# Fitting a minibinder to a bacterial acetamidase

The target was a bacterial acetamidase, possibly just one domain of the enzyme. The site was a mostly helical surface, with a hydrophobic middle and charged residues around its edge.

Target sequence: MQARSDAKGYFVHTALGPDLMTNAKNAVRGVIDWLVREKDLSREDAYVLCSLAVDLKISQIVDAPNWGVSAYLALSVFTK

The starting binder had 78 residues and three helices: GEEEEEREPAERARLFYKAVLSSSPLSPEEQERKFERYAKFILKLPEDDDEEEREVAKAALEFLKGLIEAIAELRKEQ

Co-folded model of the target and the binder:
């Protein structure tokens, strides 16, 4: 799995696979895990932050039938 | 200092307020509908047999609902 962590001021986690709903869940789980590990959020606060601020986008089709879903979180939420 | 502190309530509230602003093109009504759809999605993120994670997601949803109501009240006073 390859993730691009900084594209135009965003943290991005991408999940690949044949099922879009599974990919969407895994993309958001990746952001939650990152928030807990790298930004020291509780899991509850990570869930809340993702609900407020994460955007999901269907990524480039890499190899049919596989699809990508990327979860984007603006890094500006951590600035003053 | 060198001692780490738990996240203070004011700092936590500021983080979430900035998160709401990151979705700023939406009207208050559109934002509420978005949060309701995300809440349903978030409640299904835990695996069915992971009771602890399901409780975390449920607590997050209850906090989120309260936060959205508070933001709506603040917007009415302007």

All structures and binding changes described here were computed by a model, and none was measured. Each design was made by mutating the current lead, the best binder up to that point.

## Helices 1 and 2 around the hydrophobic patch

Following Tyr38Gly, in helix 2, the binder was predicted to bind more tightly. The tyrosine had rested against target Ser51 and hydrogen-bonded to the backbone of target Val54. Without it, the backbones of binder Gly38 and Ala39 bonded to Ser51, and binder Lys34 reached the backbone of target Leu52. Removing the ring may have let the helix settle closer. This design became the current lead.

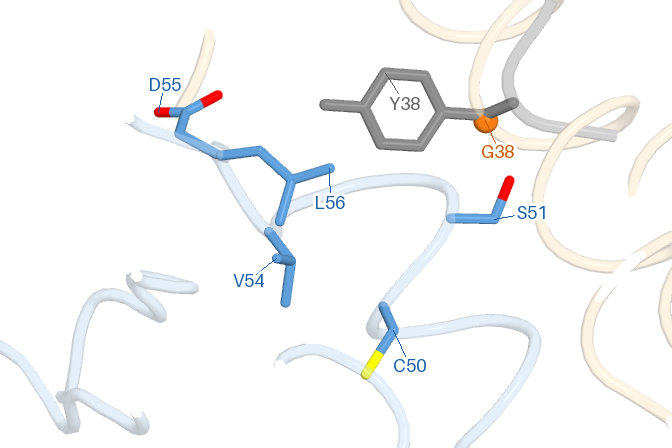
Tyr38Gly, with the old side chain in gray, the new residue in orange, and target residues including Ser51 and Val54 in blue. Dashes in these pictures mark polar contacts in a single prediction; a bond that most other predictions lack is treated as absent in the text.

Phe16Thr, in helix 1, seemed to diminish predicted affinity sharply. The phenylalanine had covered target Asp45, Val48, Leu49 and Leu52. Threonine made no steady contact, and binder Arg12 and Leu15 lost some packing too. A small polar side chain probably could not fill this largely greasy patch.

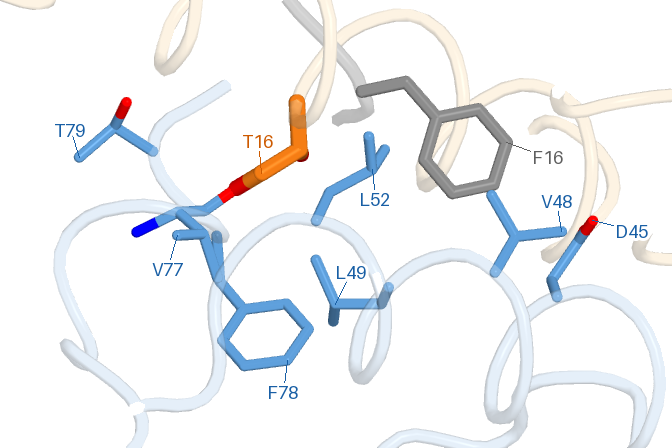
Phe16Thr beside target Asp45, Val48, Leu49 and Leu52.

Carrying Lys34Arg in helix 2 and Val56Ser, Ala59Ile and Leu67Met in helix 3, the binder was expected to attach far less firmly. The original residues had touched target Arg43, Glu44, Tyr47, Leu52 and Asp55. The model could not place this variant reliably, and no single mutation could be blamed.

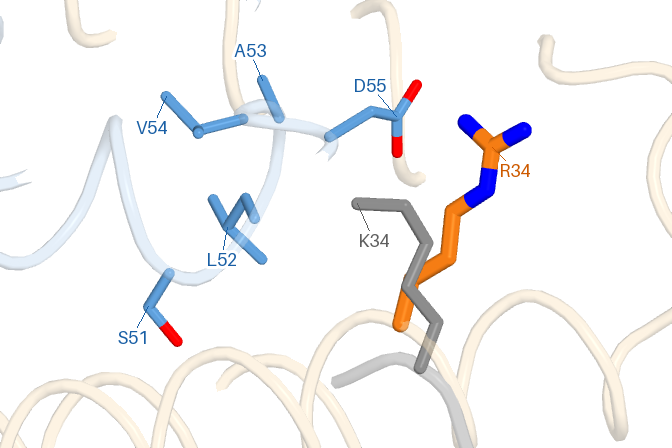
Lys34Arg, overlaid on the earlier pose, near target Leu52 and Asp55.

Together, Phe16Trp, Lys18Tyr, Phe41Arg and Ile42Val appeared to hurt modelled binding badly. No dependable complex emerged. Binder Phe41 had lain against target Ala24, Lys25, Val28 and Leu56, a mostly nonpolar surface that may suit arginine poorly, but the other three mutations also altered contact residues.

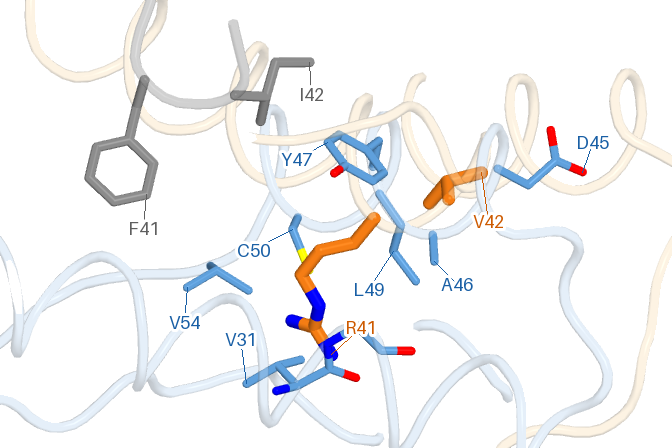
Phe41Arg and Ile42Val, overlaid on the earlier pose, with target Ile32, Tyr47 and Val54.

## The edges of the site

With Val56Ile, in helix 3, the predicted grip was about the same as before. Isoleucine touched target Arg43, Glu44 and Tyr47 just as valine had. The backbone bonds from binder Gly38 and Ala39 to target Ser51 vanished at no evident cost. The current lead kept its valine.

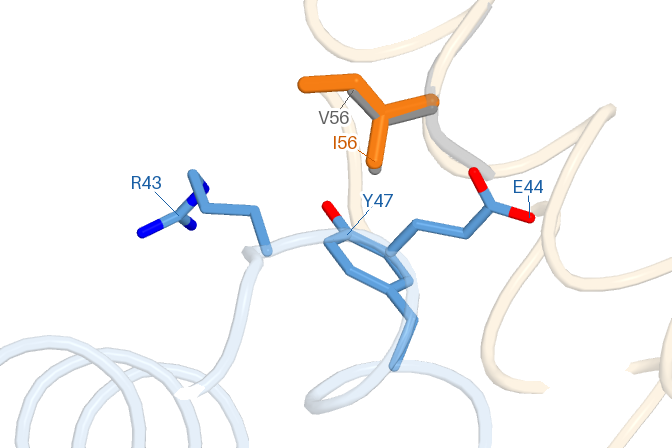
Val56Ile beside target Arg43, Glu44 and Tyr47.

After Lys34Val, the binder was predicted to bind much less tightly. The lysine had formed a salt bridge with target Asp55 and a hydrogen bond to the backbone of target Leu52. Valine's short, uncharged side chain can make neither, which may explain why the model found no convincing arrangement.

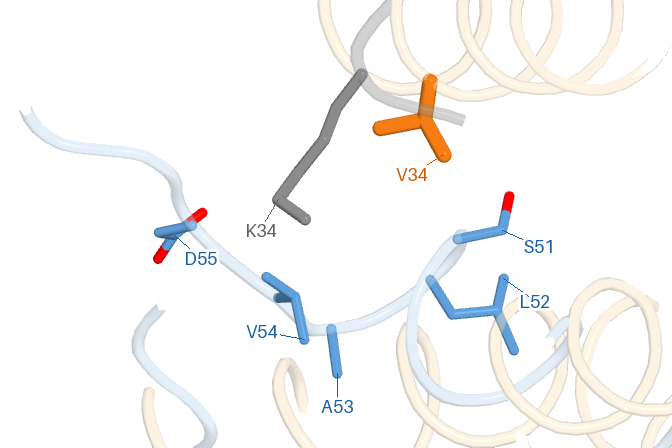
Lys34Val, overlaid on the earlier pose, near target Leu52 and Asp55.

Phe16Val, Lys18Leu, Glu53Gln and Leu64Ile seemed to lower computed affinity greatly, and left the binder's position uncertain. The set removed the ring at binder position 16, the amine that had bonded to target Thr79 and Lys80, and the charge paired with target Arg43. Any of these losses could have mattered.

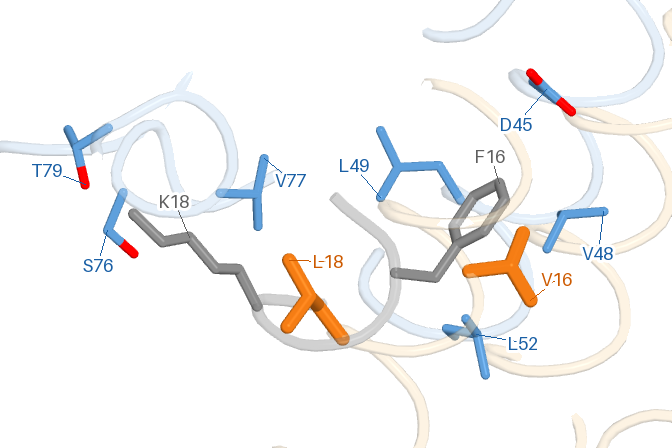
Lys18Leu and Phe16Val, overlaid on the earlier pose, with target Val48, Leu49, Val77 and Thr79.

## Across target Val48, Leu49 and Leu52

With Leu64Tyr in helix 3, the binder was expected to attach much less firmly. Tyrosine kept leucine's contacts with target Val48, Ser51 and Leu52 and added a hydrogen bond to the Ser51 backbone. Binder Gly38 and Ala39 lost their bonds to Ser51, but that had been harmless with Val56Ile. The contacts did not explain the drop, though the long ring may have crowded the site.

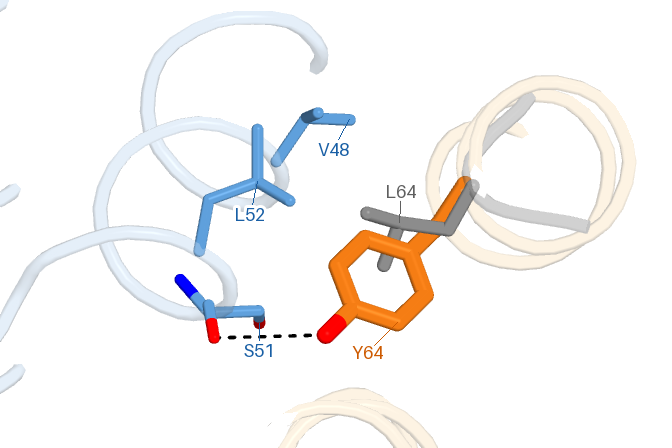
Leu64Tyr beside target Val48, Ser51 and Leu52.

Leu15Lys, Ala59Val, Phe63Ile and Leu67Met appeared to hurt predicted binding. The three helix 3 replacements kept their partners, whereas binder Lys15 lost leucine's hold on target Leu41, Leu49, Val77 and Phe78. Binder Lys18 also let go of target Val77 and Thr79. A charge facing that hydrophobic cluster was a plausible cause, though it was not tested alone.

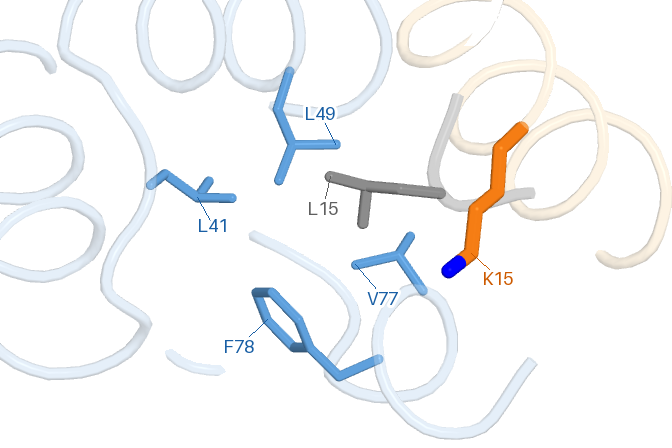
Leu15Lys beside target Leu41, Leu49, Val77 and Phe78.

The design with Glu4Asp, Phe16Glu, Ser22Thr and Phe63Leu had a far looser modelled grip, and no trustworthy placement. Binder Glu4 and Ser22 had made little or no contact, while both phenylalanines had touched target Val48. Glutamate at binder position 16 may also have been repelled by target Asp45.

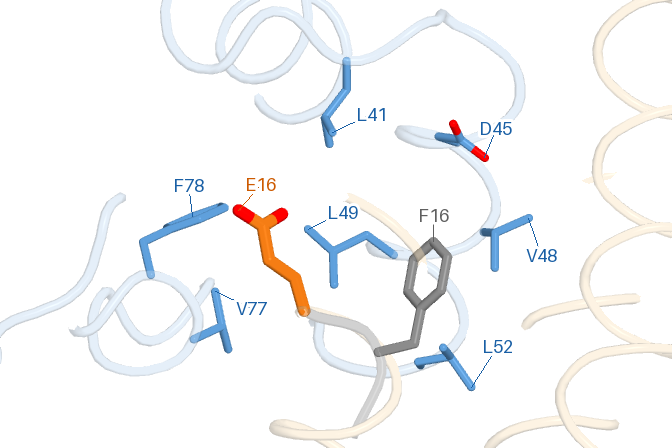
Phe16Glu beside target Asp45, Val48, Leu49 and Leu52.

Following Ala19Pro, Phe35Ala, Phe41Tyr and Ala60Val, binding was predicted to be far weaker, with no clear docked structure. Binder Ala19 and Phe35 had both leaned on target Leu52. Proline tends to disrupt helices and alanine cannot fill a ring's space, but the four effects could not be separated.

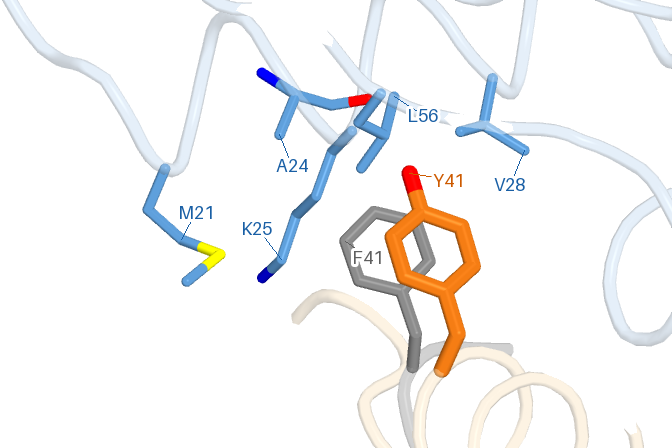
Phe41Tyr, overlaid on the earlier pose, with target Ala24, Lys25, Val28 and Leu56.

## Charges facing target Asp45 and Arg43

Arg12Glu, in helix 1, seemed to cut predicted affinity steeply. The arginine had lain against target Asp45 and formed a salt bridge with it. The variant could not be docked with confidence, probably because the reversal turned attraction into repulsion.

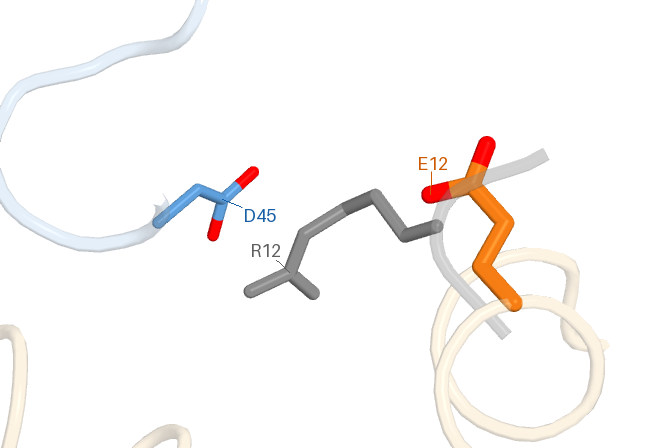
Arg12Glu, overlaid on the earlier pose, with target Asp45.

Carrying Phe16Ile, Gly38Tyr, Glu47Trp and Glu53Trp, the binder was expected to hold on far less firmly. Its bound position was unresolved. Besides restoring the starting tyrosine and replacing binder Phe16, the set removed the two glutamates that had paired with target Arg29 and Arg43.

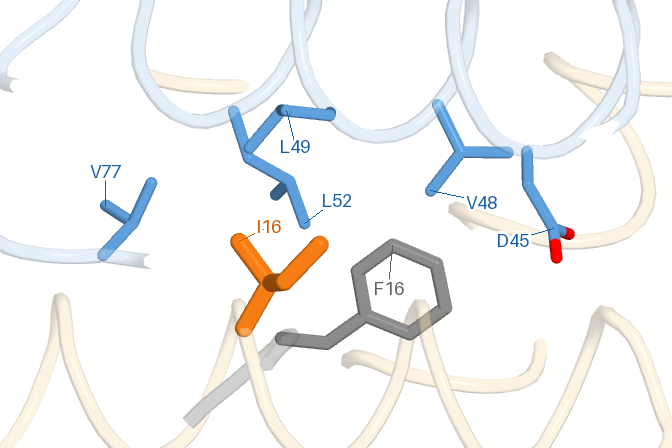
Phe16Ile beside target Asp45, Val48, Leu49 and Leu52.

Glu53Trp alone, in helix 3, appeared to damage modelled binding severely, again leaving no reliable complex. The glutamate had made a salt bridge with target Arg43 and both touched and hydrogen-bonded to target Tyr47. A bulky neutral ring presumably could not sustain that network.

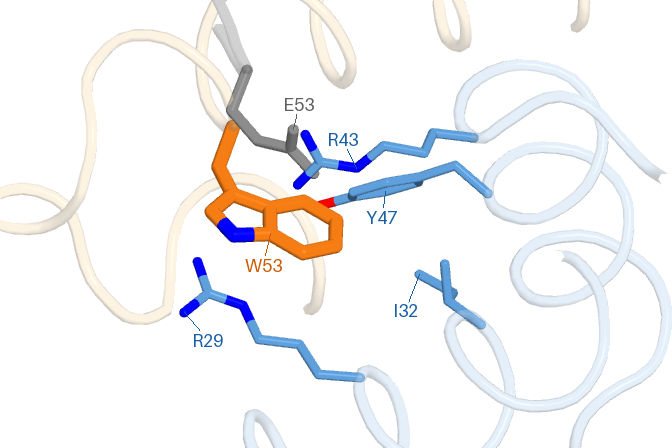
Glu53Trp beside target Arg29, Ile32, Arg43 and Tyr47.

## Along helices 2 and 3

With Lys40Leu, Lys44Arg, Val56Ile and Leu64His, the predicted grip was tighter than before. Binder position 40 still made no steady contact, Arg44 kept a backbone bond to target Lys25, and Ile56 kept valine's partners. Binder His64 gave up target Val48 but stayed against Ser51 and Leu52, and hydrogen-bonded to the serine.

Elsewhere, binder Leu45 gained packing against target Arg29, binder Phe16 lost target Leu52, and binder Gly38 and Ala39 lost their bonds to target Ser51. Histidine may have offered the serine a polar partner with less bulk than tyrosine, but its contribution was not isolated. All four mutations were carried forward as the current lead.

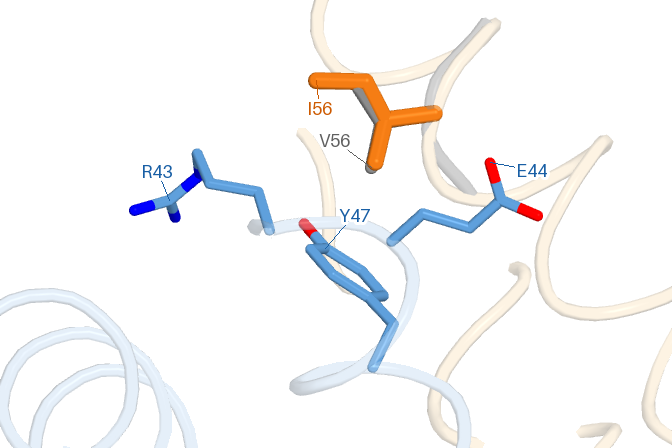
Val56Ile with target Arg43, Glu44 and Tyr47.

After Phe35Gln, Leu45Ser, Ala57Lys and Leu67Ile, the binder was predicted to bind far less tightly and could not be positioned reliably. Binder Leu45 had spanned target Lys25, Val28, Arg29 and Tyr47, while the other three had met target Leu52 or Tyr47. Making three nonpolar contacts polar at once probably cost too much packing.

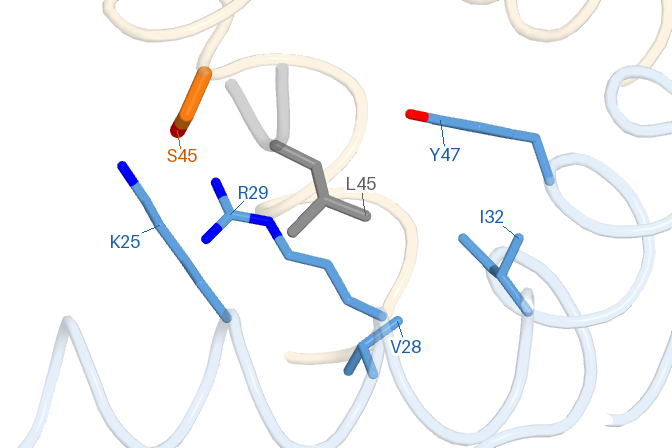
Leu45Ser, overlaid on the earlier pose, with target Lys25, Val28, Arg29 and Tyr47.

Phe35Ile, in helix 2, seemed to diminish computed affinity greatly. Isoleucine still touched target Leu52, as binder Phe16 and Val20 now did too, while binder Leu15 lost target Leu41. These small shifts did not account for so large a drop. The ring may have helped brace the binder's own helices.

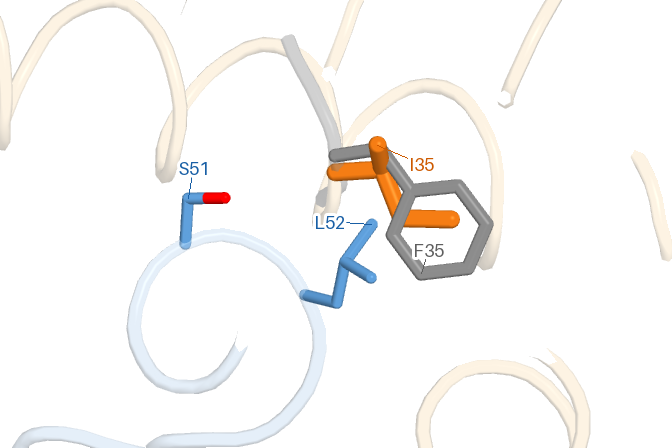
Phe35Ile beside target Ser51 and Leu52.

Carrying Phe63Ile in helix 3, the binder was expected to attach about as firmly as the current lead. Either side chain reached target Val48, suggesting that a ring was not required here. Target Leu52 gained a contact with binder Phe16 and lost one with binder Leu67. The mutation was not kept.

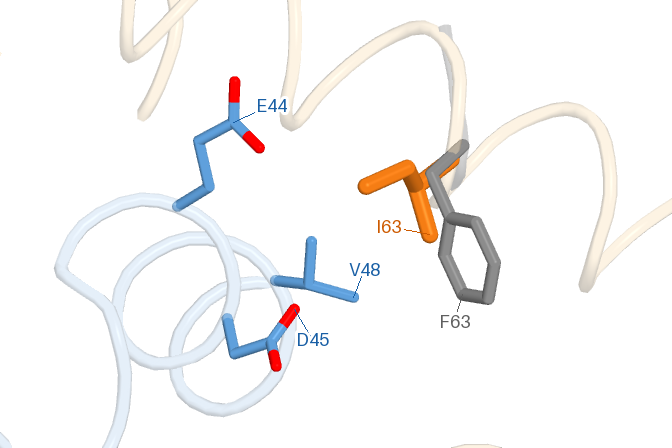
Phe63Ile beside target Glu44, Asp45 and Val48.

## The whole interface

The best design combined Tyr38Gly with Lys40Leu, Lys44Arg, Val56Ile and Leu64His. It was predicted to bind far better than the starting binder, and its interface was modelled with confidence.

Final sequence: GEEEEEREPAERARLFYKAVLSSSPLSPEEQERKFERGALFILRLPEDDDEEEREIAKAALEFHKGLIEAIAELRKEQ

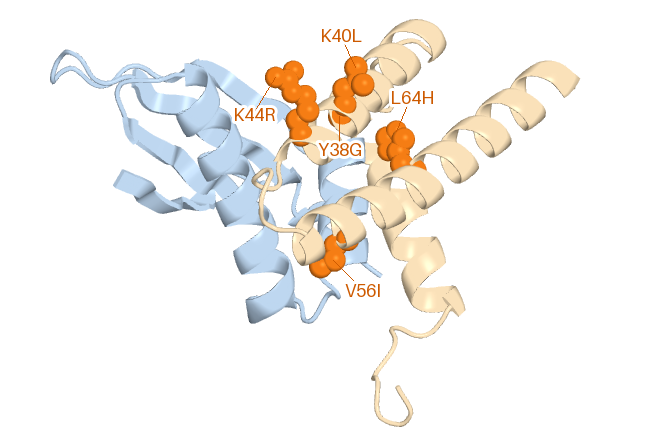
The final complex, with the target in pale blue, the binder in pale orange and the side chains that differ from the start as orange spheres.

The predictions favored hydrophobic cover over the middle of the site, especially binder Phe16 on target Val48 and Leu49, and binder Phe35 on target Leu52. Binder Leu15, Phe41 and Leu45 extended that cover, although they were only changed alongside other residues. At the edges, the model favored complementary charges: binder Arg12 with target Asp45, binder Lys34 with target Asp55, and binder Glu53 with target Arg43.

Near target Ser51, it preferred glycine to tyrosine at binder position 38 and accepted leucine or histidine at 64. Binder positions 56 and 63 tolerated isoleucine. By these predictions, the changes to avoid were removing the rings at 16 or 35, placing tyrosine at 64, and neutralizing or reversing the charges in those three salt bridges.